Scientist: What surface does the binder cover on this HNH endonuclease family protein from Nocardia nova?

Colleague: A charged helix, the neighboring loops and the C-terminal tail, contacted by two binder helices. The structures and binding outcomes here all come from computation, not measurement.

Scientist: The target is: MPRAPRKCPAEGCETRITGRAYCPEHTEVWAGSTRGADDAEWRRVRLRVLDRDDGRCWMCRGDGADTVDHLTPKAAGGSDGLDNLAAIHDRAWPHCHRAKTALDRLAMARRWPPDRYRSAIGKLCSDLRKRREIGPR

The starting binder is: DYEEQRRLVLEHYEQLKRNLRRWFQIMIGNDPEDAAERYRTGAGGATAADLMAELKRRYAEHKASLERRLREAKEQHERYMRQVDEDHEAANQ

A model of the two together, with the target as the first chain:
Amino acid sequence: MPRAPRKCPAEGCETRITGRAYCPEHTEVWAGSTRGADDAEWRRVRLRVLDRDDGRCWMCRGDGADTVDHLTPKAAGGSDGLDNLAAIHDRAWPHCHRAKTALDRLAMARRWPPDRYRSAIGKLCSDLRKRREIGPR
Amino acid sequence: DYEEQRRLVLEHYEQLKRNLRRWFQIMIGNDPEDAAERYRTGAGGATAADLMAELKRRYAEHKASLERRLREAKEQHERYMRQVDEDHEAANQ
């Protein structure tokens, strides 16, 4: 017996599906998140981005950015090009990259349309800037 | 609790100082490669003296930026700590 149809997980989608993770309209080829990128090349790219961005986080605009973010995640097909990369806090407070990663996961799982994603990112940046004004808590 | 909040503020300040100093090391480490490339290509008729002057200028710029950012980090730390202390006193009213 086939399993009962279930709702497509995409945000606002009511399409019922069986045997698939998403309906055909919301199916994206998983871009193949690459963990095996050349470490030496990646390190050079990271240094260039941190230099370009003056070590300032693109989300909260604070000093002390300690990594580089893919604006469009690799899992969603984002490139390693410099126009898709920006300096961000990860292990350093306010941990903007961890917050963005969580948002990106939700947006991808729910197949948010681009305007919904941009709005959510804008709100997150605003919230992170406010958090930086308050301080660690 | 109050002690934990003070610890988090201090930890953030120490982390920020480490990251600013790391950023400075990255910036001064990149300047020799960039300047050497301009010297190698002969861009603008650059001489060895021109190269040395440019390296000195960029080092001074990055050092001044680091010193300014460290002062700002200290001021931010003092503000955060004052807020933690004030919140604690208000809660004890």
């Amino acid at each position: 017996m086939p399993r009962a149809p279930r709702k497509c997980p995409a945000e606002g989608c009511e399409t019922r599906i069986t045997g698939r993770a998403y309906c055909p309209e919301h199916t994206e080829v998983w871009a193949g998140s690459t963990r095996g990128a050349d470490d030496a090349e990646w390190r050079r790219v990271r240094l260039r981005v941190l230099d370009r961005d003056d070590g300032r986080c693109w989300m909260c605009r604070g000093d002390g950015a300690d990594t580089v973010d893919h604006l469009t995640p690799k899992a969603a097909g984002g490139s390693d090009g410099l126009d898709n990369l920006a300096a961000i806090h990860d292990r350093a407070w306010p941990h903007c990259h961890r917050a963005k990663t969580a948002l990106d996961r939700l947006a991808m799982a729910r197949r948010w349309p681009p305007d919904r994603y941009r709005s959510a990112i804008g709100k997150l940046c605003s919230d992170l800037r406010k958090r930086r004004e308050i301080g660690p808590r | 609790d109050y002690e934990e909040q003070r610890r988090l503020v201090l930890e953030h300040y120490e982390q920020l100082k480490r990251n600013l100093r790391r950023w400075f090391q990255i910036m001064i480490g990149n300047d020799p490669e960039d300047a050497a490339e301009r010297y190698r290509t002969g861009a603008g008729g650059a001489t060895a003296a021109d190269l040395m002057a440019e390296l000195k200028r960029r080092y001074a710029e990055h050092k001044a930026s680091l010193e300014r950012r460290l002062r700002e980090a200290k001021e931010q730390h003092e503000r955060y700590m004052r807020q933690v202390d004030e919140d604690h006193e208000a809660a004890n009213q």

We call the best design so far the reference, and make each replacement on it. Binder V84, in helix 2, grazes target R137. Is V84Y predicted to bind more strongly?

Colleague: No, it appears to bind far more weakly, with no reliable placement on the target. The ring may be too bulky beside the tail.

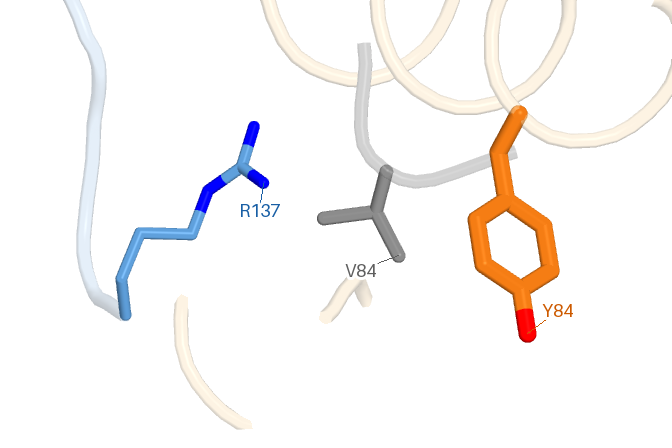
V84Y on the reference pose near R137, with the old side chain gray, the new one orange and target residues blue. Throughout, dashed lines are the polar contacts of just the one model drawn; a bond that most other predictions lack is treated as absent in the text.

Scientist: Binder W23, in helix 1, rests on target D54 and G55. Y80, in helix 2, covers target W93, R132 and I134 through P136, and hydrogen-bonds to R132's backbone. Does W23L+Y80F bring stronger predicted binding?

Colleague: No, predicted binding weakens greatly, and no clear pose emerges. Leucine offers less surface and phenylalanine lacks the hydroxyl, but their effects can't be separated here.

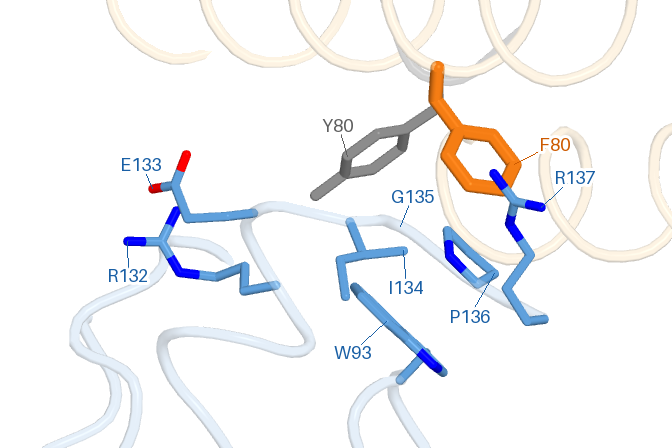
Y80F on the reference pose, with target W93 and R132 through R137.

Scientist: Binder L8, early in helix 1, leans on target R137. Would L8P hurt binding?

Colleague: Yes, it's predicted to hurt badly, leaving the docking uncertain. Proline lacks the backbone NH a helix needs, so it probably distorts this stretch.

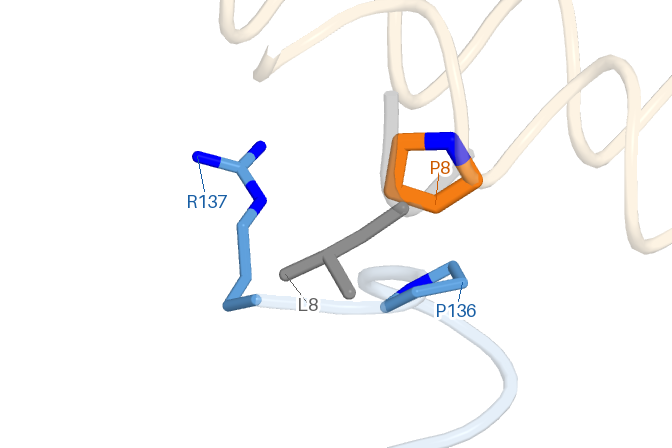
L8P on the reference pose, beside target P136 and R137.

Scientist: Binder N19, in helix 1, touches target G64 and hydrogen-bonds to its backbone. True or false: N19Q binds less tightly than the reference.

Colleague: True, much less tightly in the prediction, which finds no convincing pose. An extra methylene may carry the amide past its partner.

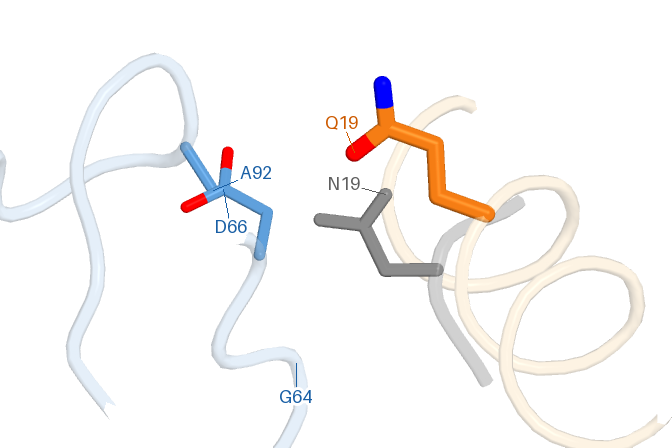
N19Q on the reference pose, near target G64, D66 and A92.

Scientist: In helix 1, L8 meets target R137 and L16 lies against target D63. Is L8F+L16Q predicted to bind more strongly?

Colleague: No, it appears weaker. The binder shifts, F8 meets target I134, and Q16 has no lasting partner. Lost packing at position 16 may contribute.

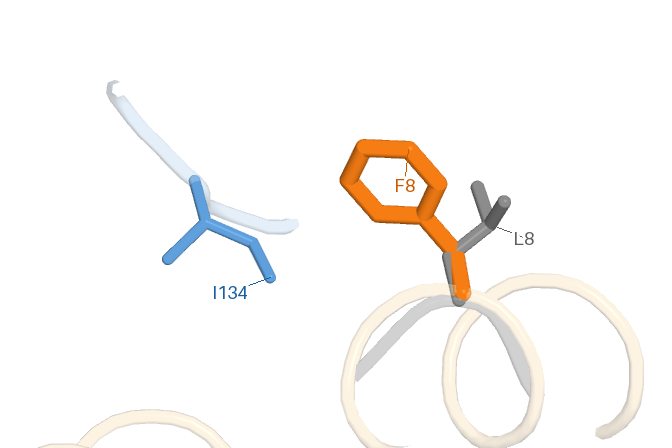
L8F near target I134, with the old binder laid onto the new pose.

Scientist: Binder I26, in helix 1, packs against target L47, while V84 skims R137. Does I26Y+V84D strengthen predicted binding?

Colleague: No, it weakens sharply, without a dependable pose. Aspartate might have suited the nearby arginine, but it forms helices poorly, and tyrosine could crowd L47. Either may be responsible.

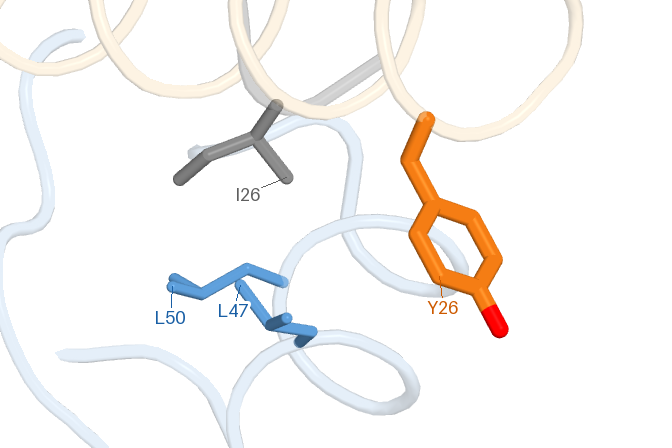
I26Y on the reference pose, beside target L47 and L50.

Scientist: Binder R69, in helix 2, forms salt bridges with target D54 and D63 and bonds to D54's backbone, though it sits near positive R56. Y80 covers the tail. Would R69I+Y80L hurt?

Colleague: Yes, severely, according to the prediction, which can't settle on a pose. Removing a charge and an aromatic ring plausibly loosens two anchors at once.

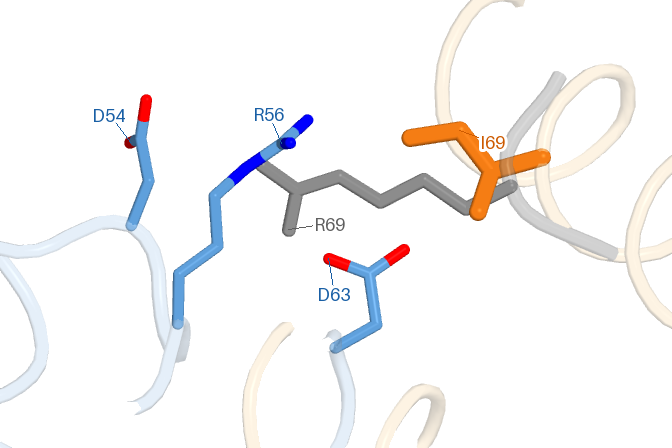
R69I on the reference pose, among target D54, R56 and D63.

Scientist: Back to L16, against target D63. True or false: L16Q alone binds less tightly.

Colleague: True, predicted binding is far weaker. Q16 makes no stable contact, and binder Q15 leaves target A92. A new salt bridge from binder R58 to target D51 doesn't compensate. Position 16 seems to need nonpolar packing, even beside an aspartate.

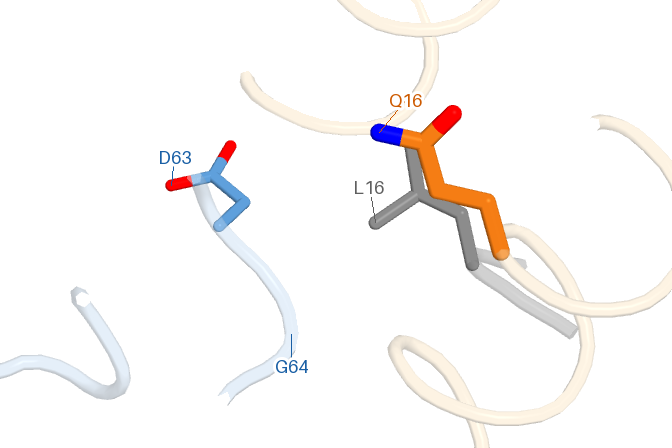
L16Q beside target D63 and G64.

Scientist: L8 touches target R137, and R69 bridges target D54 and D63. Is L8Y+R69A predicted to bind more strongly?

Colleague: No, it appears weaker and docks differently. Y8 finds no consistent partner, and A69 lands on target P114 and D115. Those salt bridges may help orient the binder, though both replacements could matter.

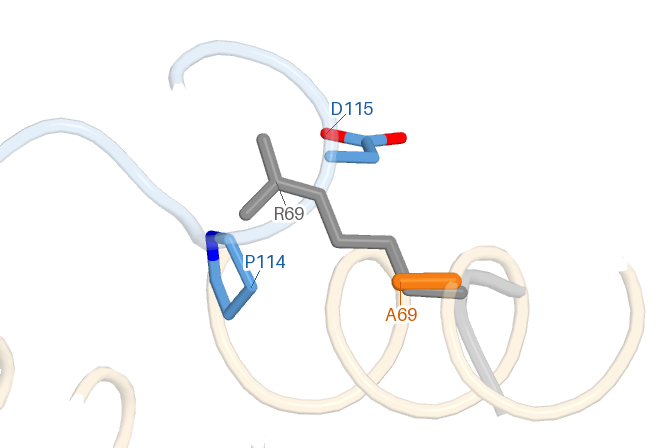
R69A near target P114 and D115, with the old binder laid onto the new pose.

Scientist: Y80 spans target W93 and the tail. Does Y80T bring stronger binding?

Colleague: No, modelled binding weakens. T80 loses hold of the target, and the binder slides, with L8 leaving target R137 and I26 leaving L47. Threonine is probably too small to replace the ring.

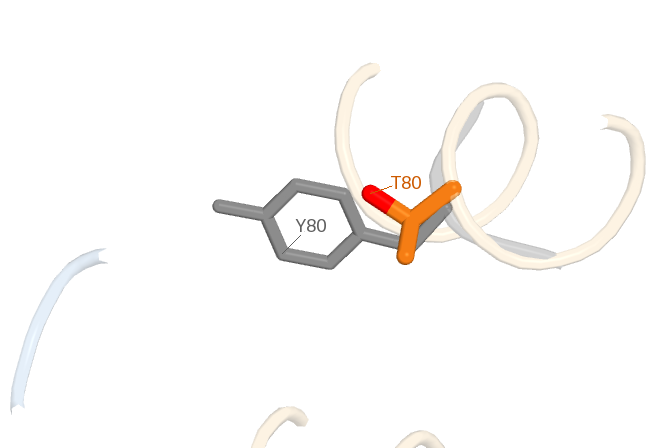
Y80T, with the old binder laid onto the new pose and no target residue close enough to draw.

Scientist: Binder M27, in helix 1, lies against target D51, and Y80 packs along the tail, bonding to R132's backbone. Would M27K+Y80F hurt?

Colleague: No, it's predicted to help, and becomes the reference. K27 forms salt bridges with target D51 and D54 and bonds to D51's backbone. Binder I26 gains contact with target L50 and D51, while F80 covers E133 through P136 without the hydrogen bond. Charge matching is a likely benefit, though neither replacement is isolated. Since Y80F is tolerated here, W23L becomes the likelier culprit in the earlier pair.

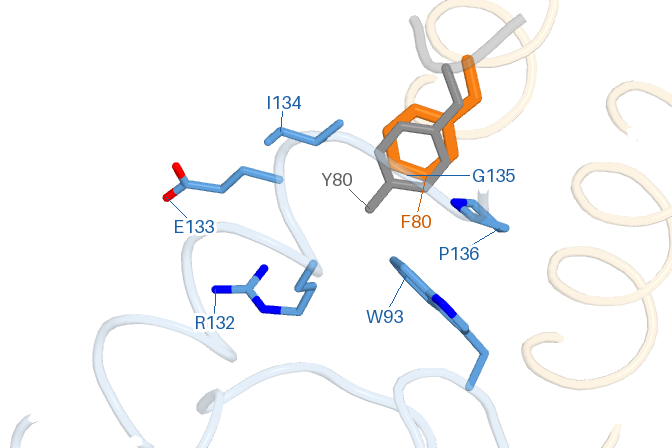
Y80F beside target W93 and R132 through P136.

Scientist: Binder P32, in helix 1, has no regular target contact. True or false: P32V binds less tightly than this reference.

Colleague: False; it's predicted to bind more tightly, so it carries forward too. V32 has no steady partner either, but binder N30 now packs against target R48 and D51 and bonds to L47's backbone. Removing proline may let the helix position its neighbors better.

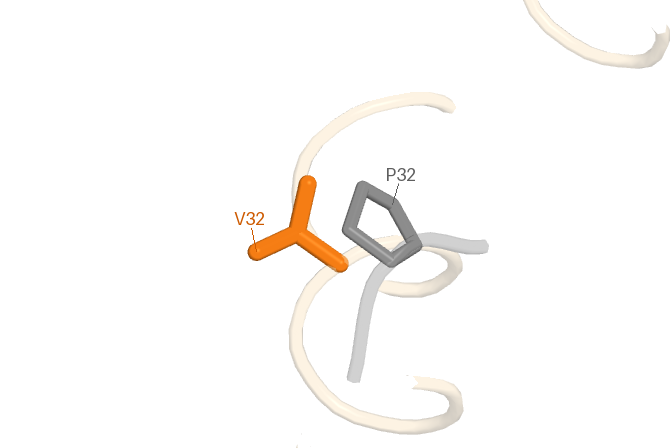
P32V, with no target residue close enough to draw.

Scientist: L8 rests on target R137, and K27 pairs with target D51 and D54. Is L8Y+K27E predicted to bind more strongly?

Colleague: No, it appears far weaker. Y8 packs against target P136 and R137, but E27 faces both aspartates with a like charge, and binder I26 loses L50 and D51. Repulsion is the likeliest cause.

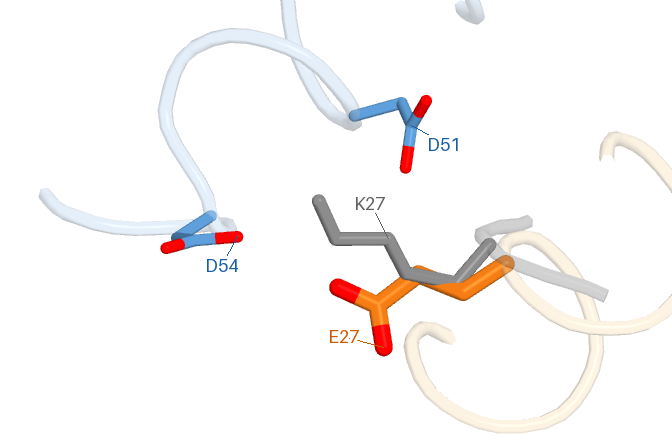
K27E beside target D51 and D54.

Scientist: L16 touches target D63, and binder R79, in helix 2, bonds to target E133's backbone. Does L16M+R79T strengthen binding?

Colleague: No; predicted binding roughly matches the reference, which stays. M16 packs against target D63 and G64, while T79 loses contact. Methionine apparently preserves the nonpolar packing, and R79's bond seems dispensable, unless the effects cancel.

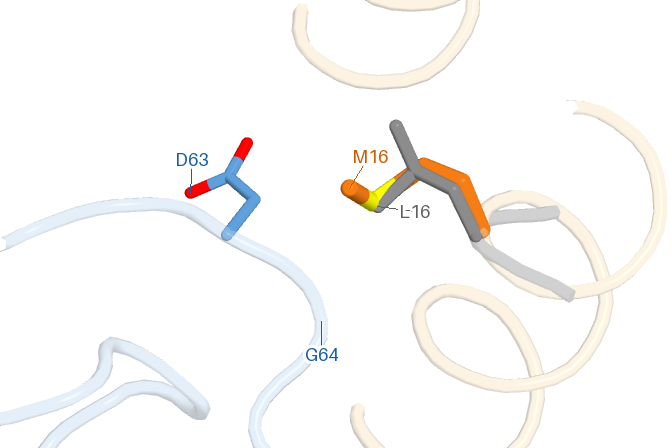
L16M beside target D63 and G64.

Scientist: L8 meets target R137, and binder E33, in helix 1, forms salt bridges with target R44 and R48. Would L8F+E33V hurt?

Colleague: No, no real effect is predicted, so the reference stands. F8 settles against target W93 and P136, while V33 only brushes R48. Either the ring offsets the lost bridges or neither replacement matters much.

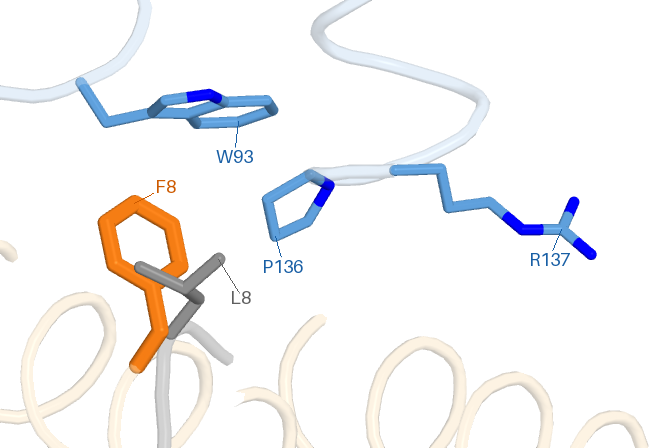
L8F near target W93, P136 and R137.

Scientist: Binder L20, in helix 1, packs against target D63, and K27 bridges target D51 and D54. True or false: L20Q+K27Y binds less tightly.

Colleague: True, far less tightly as modelled. The pose shifts, Q20 hydrogen-bonds to target D63, and Y27 touches D51 and bonds to L50's backbone. These bonds probably can't repay the lost charge pairing and leucine packing.

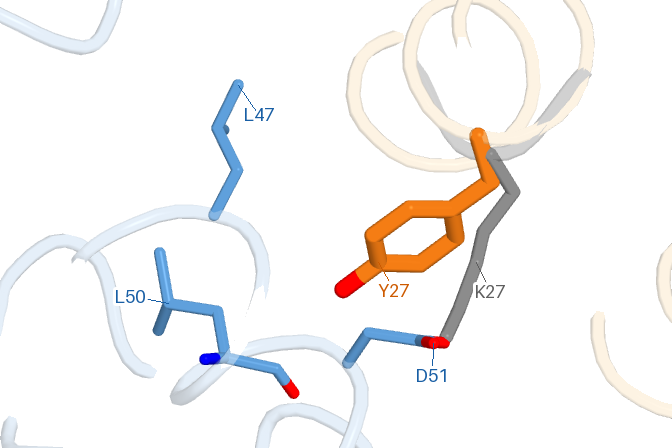
K27Y near target L47, L50 and D51, with the old binder laid onto the new pose.

Scientist: E33 pairs with target R44 and R48. Is E33D predicted to bind more strongly?

Colleague: No, it appears comparable, and isn't kept. The shorter D33 scarcely reaches R48. Together with the valine result, that suggests these bridges contribute little.

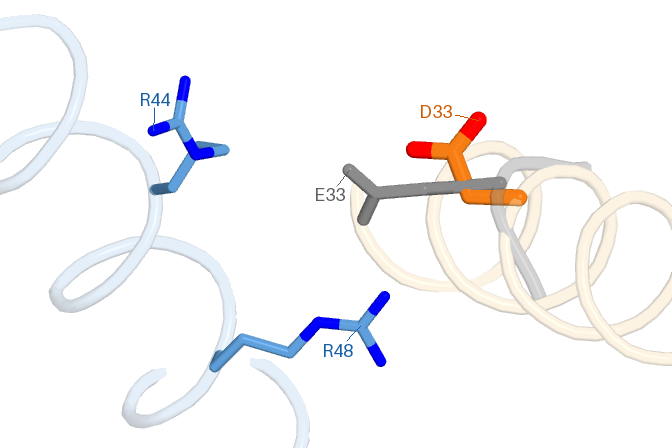
E33D near target R44 and R48.

Scientist: Which design is best overall?

Colleague: M27K+P32V+Y80F, predicted to bind far better than the starting binder, with a confidently modelled interface.

Its sequence is: DYEEQRRLVLEHYEQLKRNLRRWFQIKIGNDVEDAAERYRTGAGGATAADLMAELKRRYAEHKASLERRLREAKEQHERFMRQVDEDHEAANQ

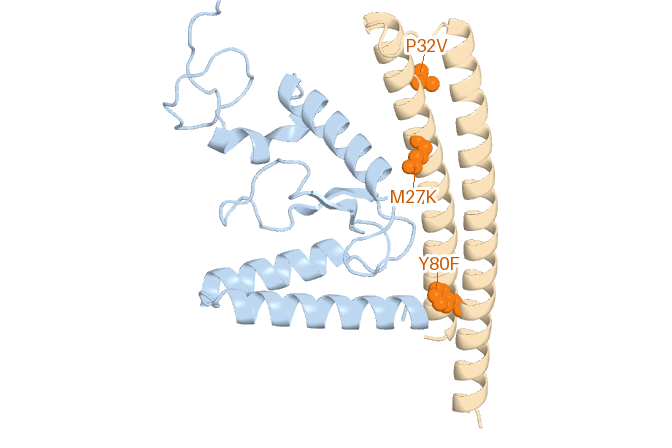
The final complex, with the target pale blue, the binder pale orange and the changed side chains as orange spheres.

Scientist: So what does this target want from a binder?

Colleague: The predictions favor lysine at binder position 27, facing target D51 and D54, and a nonpolar leucine or methionine at 16, against D63. They favor asparagine at 19 for target G64's backbone and an aromatic ring at 80 along the tail. Valine beats proline at 32, apparently by helping N30 reach the target helix. L20, W23, I26 and R69 look worth keeping, though that evidence comes from paired replacements. Positions 33 and 79 seem forgiving, and 8 can accept phenylalanine.

The predictions argue against proline at 8, glutamine at 16 or 19, a negative charge at 27, a small side chain at 80 and tyrosine at 84.